A tryptophan set between prolines in a loop marked the binding site on the target, a HAD domain-containing protein from Phaeodactylibacter xiamenensis. The binder was a nanobody (VHH). Every structure and every effect on binding described here was computed rather than measured.

Target sequence: MDKIIFLDLDGVLINPFPAWKPDEEDRDGYARFNPDCTAHLRTLLEAYPALKIVISSSRRVGKSLEELEAIFAFRGIKNKVIGKIPEPGEQYLSRAEEIVQYVGQQGLRHFLILDDDRSLLQLPTAYAPYLVLTEYRAGFDEACLEKAIGIVEGWENKT

Starting nanobody: QVQLQESGGGLVQAGGSLRLSCAASGSGFRVLVMGWYRQAPGKEREFVAGIDDDGDTEYADSVKGRFTISRDNDTVYLQMNSLKPEDTAVYYCAAITIDYNRGGEFKGYWGQGTQVTVSS

A model of the two together, with the target as the first chain:
């Protein structure tokens, strides 16, 4: 069964330092990703081929899955984006509520959350071990990669 | 939307000083990073200095020790000392914000630019 990364973009792969230019786009016309953070994500996905991506970012709104996949493929992450959290309806859901709802509806057993949103510290206690909370200036840095690897390795060690 | 209003440019002799300022205004946003870029005629726009909401700074190597960036809320300042003719450029204020209306998406904004001319 698929093992899921809930992936945010702002503060994870798109960050303001070092010296990020306003409105900087890549050649495909979409926002430039931090190359070091992107390389760390590729390392994780290559080490654990069963991992797939569900986009949790606000940037998912108004984009089809094909568009999101193309954005990632252009940046060297191919055939890994399999879904997005459904776009918000009339009733507001917090980021935490969106993730919890998706996990329940899909029956997910193995997942991790890459996000800079500190409100996710309010996730249910059962979710806390699977959160990699980034610092928005650094994004998905080497320390965050190590935490993500530890989570994935921990799935095999649970009894 | 966020608007950036710059001031403080002008003509100065080499070795002189200028102080640039830029204020960000708008609602529904938090300004995370403010900074300065510059563009000399026929050249690409280049980073000069930046400061985030915690006061952490970064400088281009060409200005270290001569320029000082500082910030008071949503107003950024660039104190430019020991100016050289090669500092002649249009200086652009830049800001990176979180847009609350777009679910915390980072957004970048540019000012209109202010001319700095350093005569030898």
């Amino acid at each position: 069964m698929d093992k899921i990364i809930f992936l945010d973009l702002d503060g994870v792969l798109i960050n303001p330092f070092p010296a990020w230019k306003p409105d900087e786009e890549d050649r495909d016309g979409y926002a430039r990703f931090n190359p070091d953070c992107t390389a760390h994500l590729r390392t994780l996905l290559e080490a654990y081929p069963a991992l797939k991506i569900v986009i949790s970012s606000s940037r998912r709104v108004g984009k089809s899955l094909e568009e999101l996949e193309a954005i990632f493929a252009f940046r060297g992450i191919k055939n890994k984006v399999i879904g997005k959290i459904p776009e918000p309806g009339e009733q507001y859901l917090s980021r935490a509520e969106e993730i919890v709802q998706y996990v329940g509806q899909q029956g997910l057993r193995h997942f991790l959350i890459l996000d800079d949103d500190r409100s996710l510290l309010q996730l249910p206690t059962a979710y806390a071990p699977y959160l990699v909370l980034t610092e928005y200036r650094a994004g998905f840095d080497e320390a965050c990669l190590e935490k993500a690897i530890g989570i994935v390795e921990g799935w095999e060690n649970k009894t | 939307q966020v608007q950036l209003q710059e001031s403080g440019g002008g003509l100065v002799q080499a070795g002189g000083s200028l102080r640039l300022s830029c204020a960000a205004s708008g609602s529904g946003f938090r300004v995370l990073v403010m900074g300065w870029y510059r563009q000399a005629p026929g050249k690409e726009r280049e980073f000069v200095a930046g400061i985030d909401d915690d006061g952490d700074t970064e400088y281009a190597d060409s200005v270290k020790g001569r320029f000082t960036i500082s910030r008071d809320n949503d107003t950024v300042y660039l104190q430019m000392n020991s100016l050289k003719p090669e500092d002649t450029a249009v200086y652009y204020c830049a800001a990176i914000t979180i847009d609350y209306n777009r679910g915390g998406e980072f957004k970048g904004y540019w000012g209109q630019g202010t001319q700095v001319t350093v005569s030898s």

Numbering ran sequentially along each chain, not by an antibody scheme. All mutations were in the binder, and each mutant was built from, and compared with, the best design so far.

The first mutant was E58→K/F106→M. In CDR2, E58 had only grazed target F17, P18 and A19, while F106 in CDR3 had lain against target D10, G11, I14, N15, P16 and Y136. The modelled interaction got stronger, and both mutations were carried forward. K58 hydrogen-bonded to the target P18 backbone and met the tryptophan, W20, as did binder V33, F47 and D52. M106 gave up G11 and I14 but kept a backbone hydrogen bond to D10. Fuller enclosure of W20 may explain the gain.

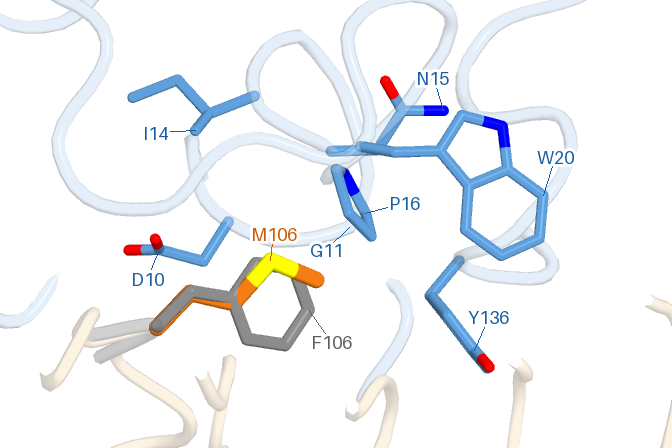
F106→M amid target D10, N15, P16 and Y136, with the old side chain gray, the new one orange and target residues blue. Throughout, dashed lines are the polar contacts of just the one model drawn; the text follows the consensus of the predictions, so the two can differ.

In CDR3, E105→R/M106→F replaced a glutamate resting on target R59 and the methionine beside target D10 and Y136. This mutant ranked lower. R105 hydrogen-bonded to the target S58 backbone but brought its positive charge near R59, and F106 traded target N15 for G11. Repulsion, a poorer fit of the rigid ring, or both may have been responsible.

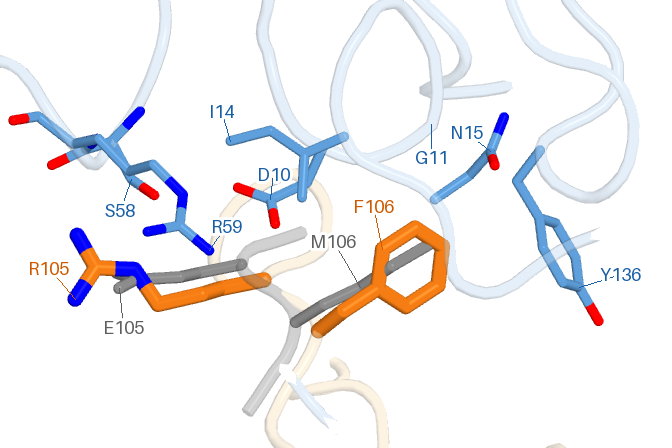
E105→R/M106→F with target D10, S58, R59 and Y136.

L32→F/I51→V altered a CDR1 leucine lying on target Y136 and a CDR2 isoleucine at the fringe of target W20. The pair was predicted to destabilize the complex. F32 additionally reached target P16 and R137, but binder V33 lost P16 and E105 lost target R59. The larger ring may have made its contacts at a neighbour's expense.

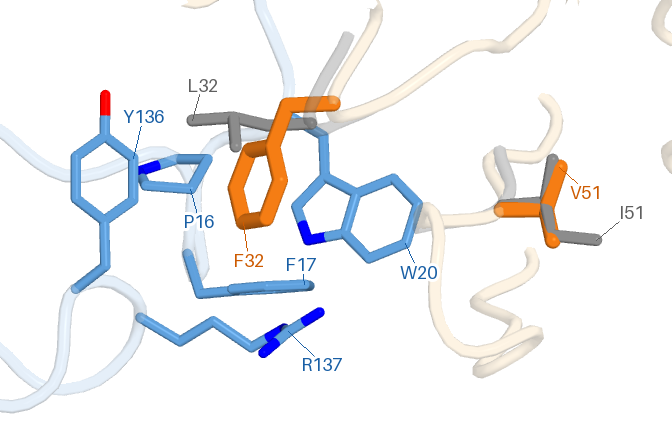
L32→F/I51→V with target P16, W20, Y136 and R137.

E105→H/M106→R changed the CDR3 residues that touched target R59 and the surface formed by target D10, N15, P16 and Y136. The mutant ranked far lower. It could not be placed reliably on the target, so no new contacts could be read. Possibly a long, charged arginine did not suit a spot that had accommodated methionine and phenylalanine.

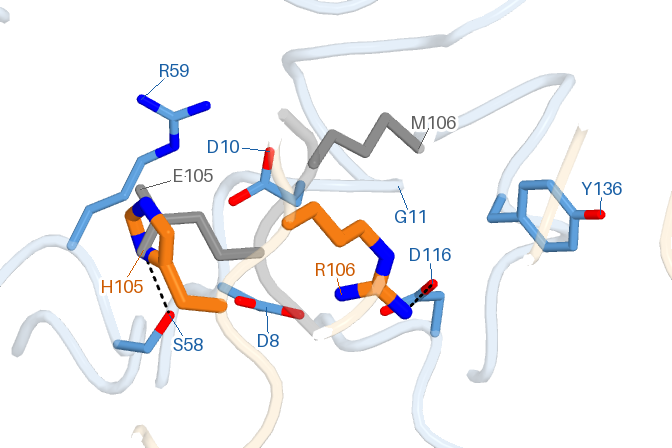
E105→H/M106→R with target D10, R59 and Y136.

Before D53→N/I96→Y, the CDR2 aspartate had a hydrogen bond to target Y136 and a salt bridge to target R137, and the CDR3 isoleucine sat on target P16 and P22. The modelled interaction weakened. Y96 kept both prolines and added target N15, but N53 merely brushed Y136. Losing the aspartate's polar bonds probably outweighed the extra packing.

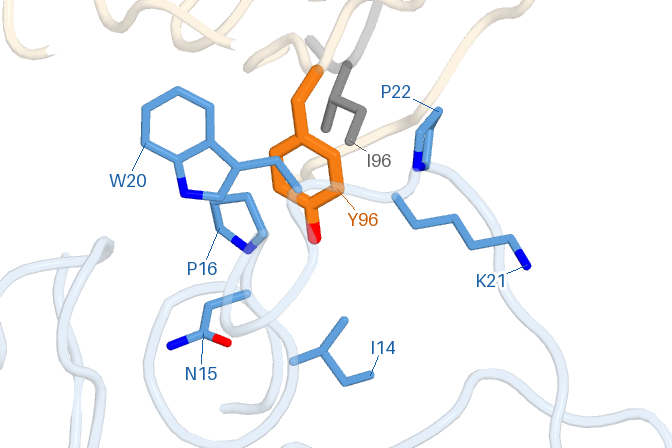
I96→Y beside target N15, P16 and P22.

I98→N/G103→P involved CDR3 residues with only glancing contacts, I98 to target D116 and G103 to target D8, S58 and R95. It ranked lower. Neither new residue held a consistent contact. The contacts explained little, although proline might have restricted a loop shape that glycine allowed.

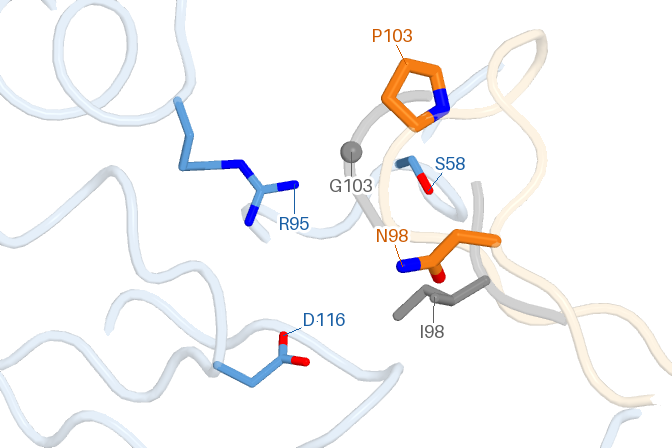
I98→N/G103→P with target S58, R95 and D116.

D54→W/A95→I replaced a CDR2 aspartate salt-bridged to target R137 and a CDR3 alanine that skimmed target P22. The ranking was essentially unchanged, and the mutations were not kept. W54 lay against R137, while I95 stayed marginal. Binder D53 also lost its bridge to R137, but D56 formed one, suggesting that nearby carboxylates could substitute for each other.

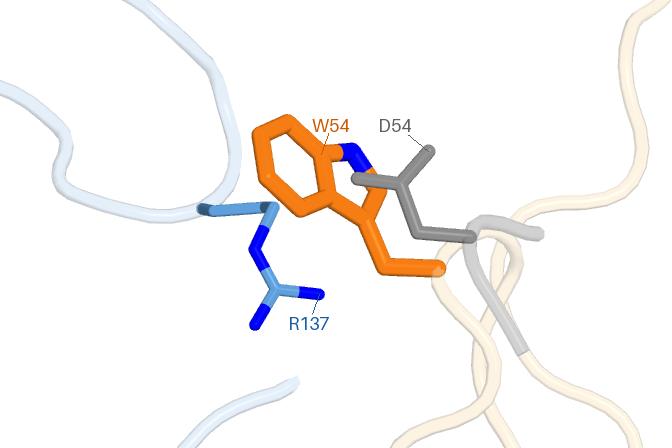
D54→W beside target R137.

V33→K/Y109→E introduced charges at a CDR1 valine nestled against target P16, F17 and W20 and at a CDR3 tyrosine just reaching target P22. This mutant ranked much lower, and no dependable binding geometry emerged. A plausible cause was the cost of burying lysine among nonpolar rings, though the glutamate's effect could not be separated.

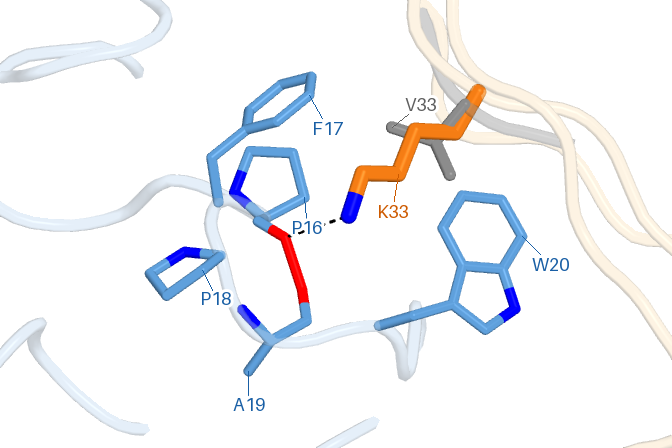
V33→K with target P16, F17 and W20.

L32→V/I96→L exchanged the aliphatic side chains covering target Y136 and target P16 and P22, respectively. The modelled interaction got weaker. V32 scarcely reached Y136, L96 swapped P22 for target W20, and binder F47 and D52 lost W20. Length and branching seemed to matter even when hydrophobic character was preserved.

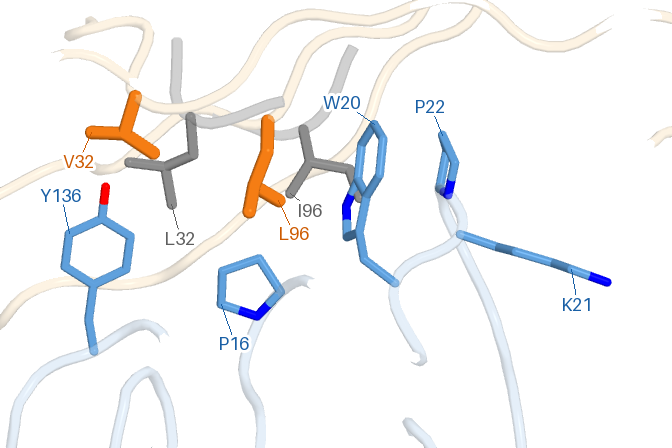
L32→V/I96→L with target P16, W20, P22 and Y136.

In CDR2, D54→E/K58→E lengthened an acid paired with target R137 and reverted the lysine that touched target P18 and W20. These mutations were predicted to destabilize the complex. E54 retained the salt bridge, whereas E58 made no lasting contact, so the missing lysine was the likelier cause.

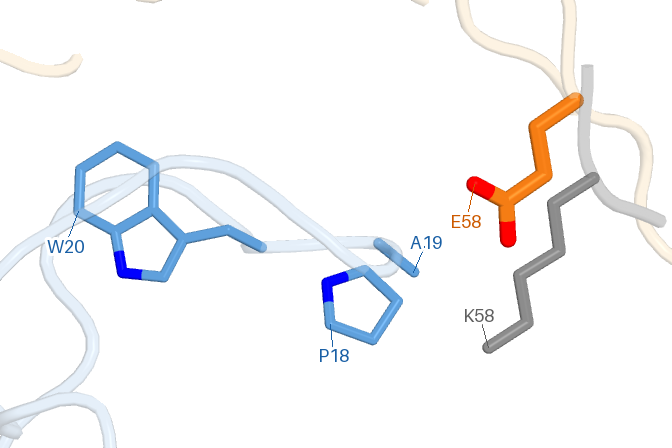
K58→E with target P18, A19 and W20.

G108→Y/Y109→I changed a CDR3 glycine whose backbone hydrogen-bonded to target D23, along with the tyrosine at the edge of target P22. The mutant ranked lower. Y108 leaned on P22 and D23 without that hydrogen bond, I109 lost touch, and binder V33, Y37 and A94 shed contacts with the same target loop. Added bulk may have pushed the surfaces apart.

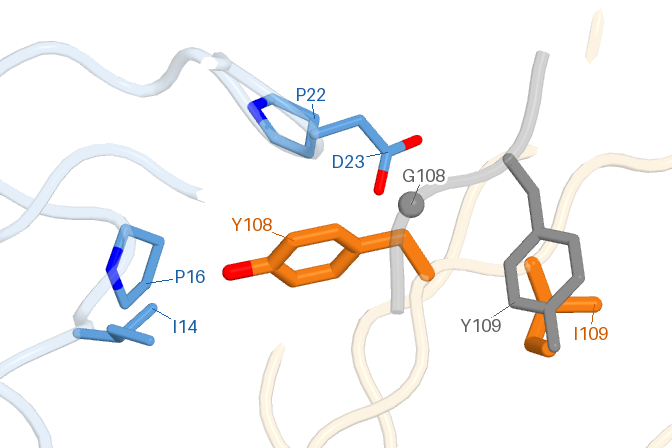
G108→Y/Y109→I with target P16, P22 and D23.

D54→N/G108→N put amides in place of the aspartate bridged to target R137 and the glycine bonded to target D23. A weaker modelled interaction resulted. N54 touched R137 without a salt bridge. N108 hydrogen-bonded to D23 and met target P22, but binder A94 lost P22 and M106 lost its backbone bond to target D10. A side chain at 108 may again have displaced CDR3.

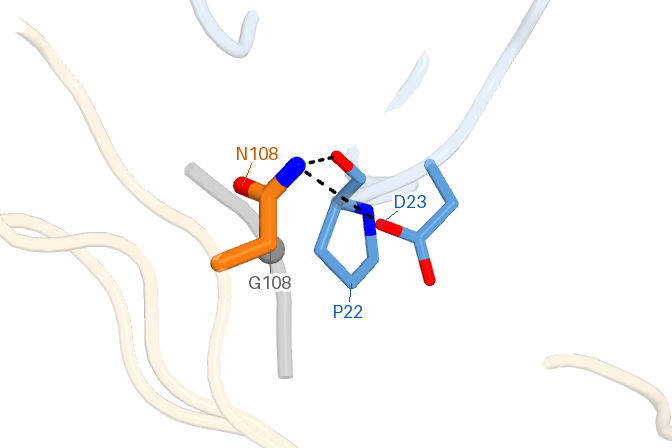
G108→N beside target P22 and D23.

D52→T/A94→M/E105→R spanned CDR2 and CDR3. D52 had touched target W20 and formed a salt bridge with target R137, A94 had met target P22, and E105 had rested on target R59. The mutant ranked far higher and became the best design so far. T52 lay against both W20 and R137, M94 lightly touched W20 and P22, and R105 contacted R59 despite their like charges. Binder Y100 gained target D117, while K58 lost its bond to target P18. These contacts did not readily explain so large a gain, and no single mutation could be credited.

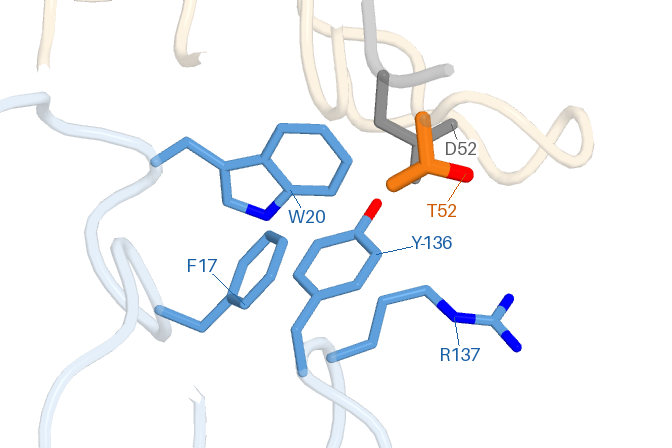
D52→T with target F17, W20, Y136 and R137.

T52→D/T97→V/I98→A reverted the threonine between target W20 and R137 and changed two CDR3 residues, T97 without a regular partner and I98 grazing target D116. The modelled interaction stayed about the same, and the mutant was set aside. Binder D52 and D53 regained salt bridges to R137, while Y100 lost target D117 and G103 lost a backbone bond to target R95. Gains and losses may have cancelled, or threonine itself may have mattered little.

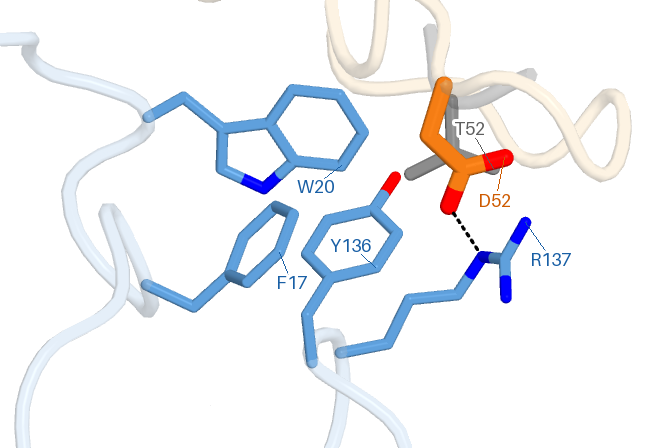
T52→D with target F17, W20, Y136 and R137.

D56→Q/G108→H replaced a CDR2 aspartate, by then salt-bridged to target R137, and the glycine bonded to target D23. The pair was predicted to destabilize the complex greatly. Q56 made only faint contacts, and H108 pressed on target P22 and D23 without the backbone hydrogen bond. Losing both polar links probably did the damage, even though binder D53 picked up a bridge to R137.

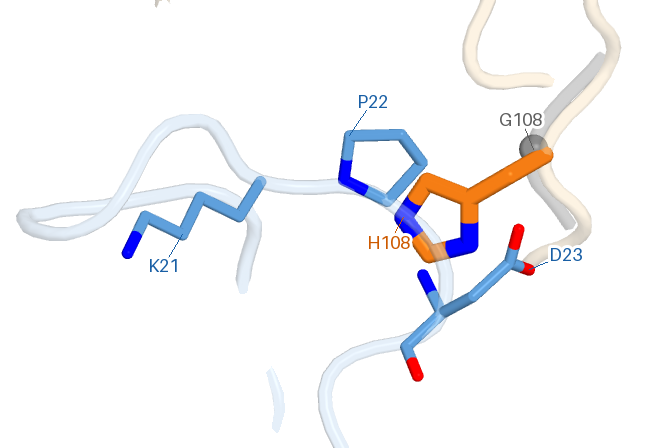
G108→H with target K21, P22 and D23.

D54→L/N101→R changed another aspartate bridged to target R137 and a CDR3 asparagine with no persistent contact. The modelled interaction strengthened, and both mutations were kept. L54 lay against R137, while R101 found no stable partner. With D56 supplying a countercharge, leucine may have usefully covered the arginine's aliphatic stem, although an indirect effect of R101 could not be excluded.

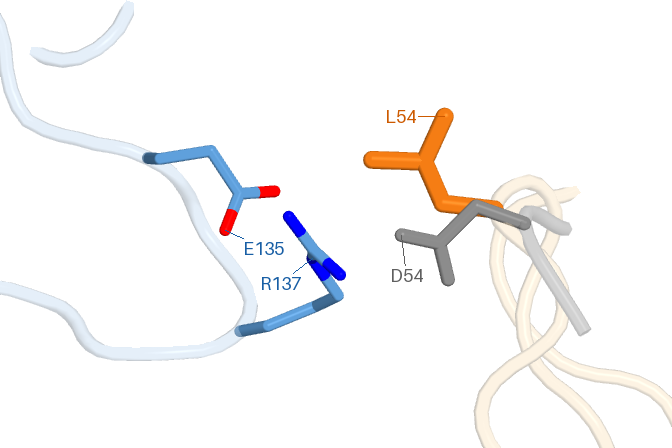
D54→L with target E135 and R137.

L32→E/D53→Y/R105→F involved all three CDRs. L32 had held target Y136 through packing and a backbone hydrogen bond, D53 had hydrogen-bonded to the same tyrosine, and R105 had lain on target R59. The mutant ranked far lower. E32 hydrogen-bonded to Y136 but no longer covered it, Y53 disengaged, F105 stayed on R59, and binder L54 lost target R137. Disruption around Y136 seemed the most likely reason.

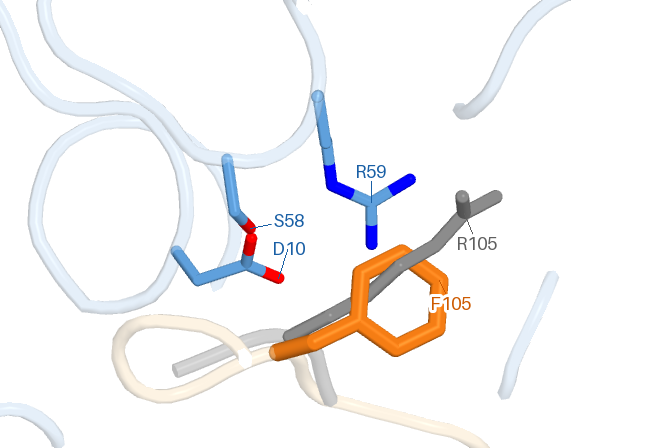
R105→F with target D10, S58 and R59.

K58→Q/K107→R altered the CDR2 lysine on target W20 and a CDR3 lysine in slight contact with target D23. The modelled interaction became weaker. Q58 still met W20, but R107 had no settled contact and binder G108 lost its backbone bond to D23, which may account for the decline.

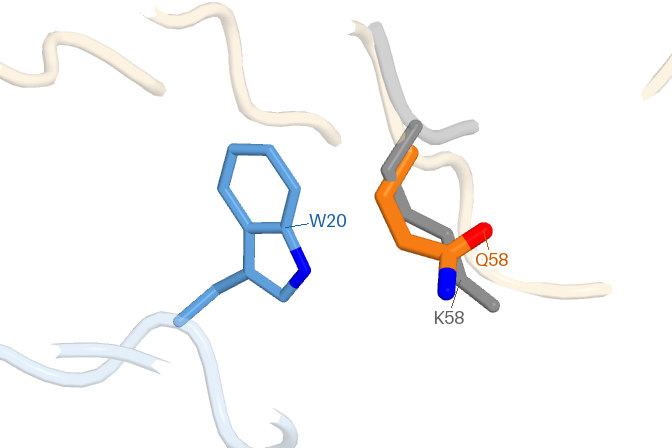
K58→Q beside target W20.

The best design overall carried D52→T/D54→L/E58→K/A94→M/N101→R/E105→R/F106→M. It ranked far higher than the starting nanobody, and its interface was predicted with confidence.

Final sequence: QVQLQESGGGLVQAGGSLRLSCAASGSGFRVLVMGWYRQAPGKEREFVAGITDLGDTKYADSVKGRFTISRDNDTVYLQMNSLKPEDTAVYYCMAITIDYRRGGRMKGYWGQGTQVTVSS

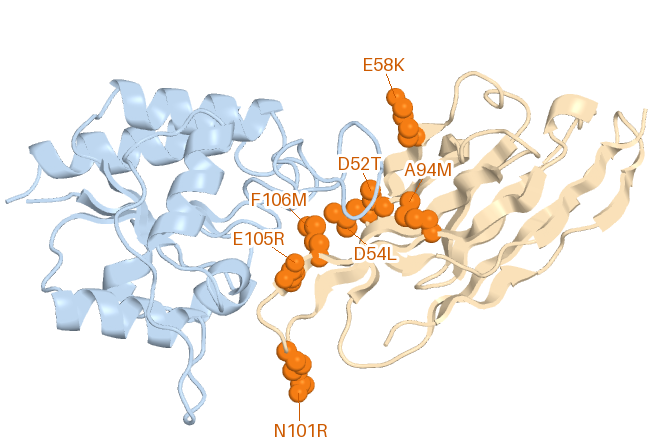
The whole final complex, with the target pale blue, the binder pale orange and side chains that differ from the start as orange spheres.

The predictions favored a binder that wrapped the target's tryptophan and proline loop in largely nonpolar surface. Binder V33, T52, K58 and framework F47 surrounded target W20, whose backbone hydrogen-bonded to framework Y37. Binder M94, I96 and framework W110 covered target P22, with I96 also on P16. At target Y136, the favored partners were leucine at binder position 32, a hydrogen-bonding aspartate at 53 and a flexible methionine at 106, whose backbone also bonded to target D10. Target R137 was best served by a carboxylate at 56 with uncharged packing from 54, while 52 accepted threonine or aspartate. Glycine at 108 suited the backbone bond to target D23. Arginines at 101 and 105 belonged to the best design, but their individual value was unresolved.

The predictions disfavored mutants that put a charge at binder positions 32, 33 or 106, reshaped L32 or I96, removed the aspartate at 53 or 56 or the lysine at 58, placed proline at 103, or added a side chain at 108. Because mutations always came in combination, each of these single-position preferences remained an inference.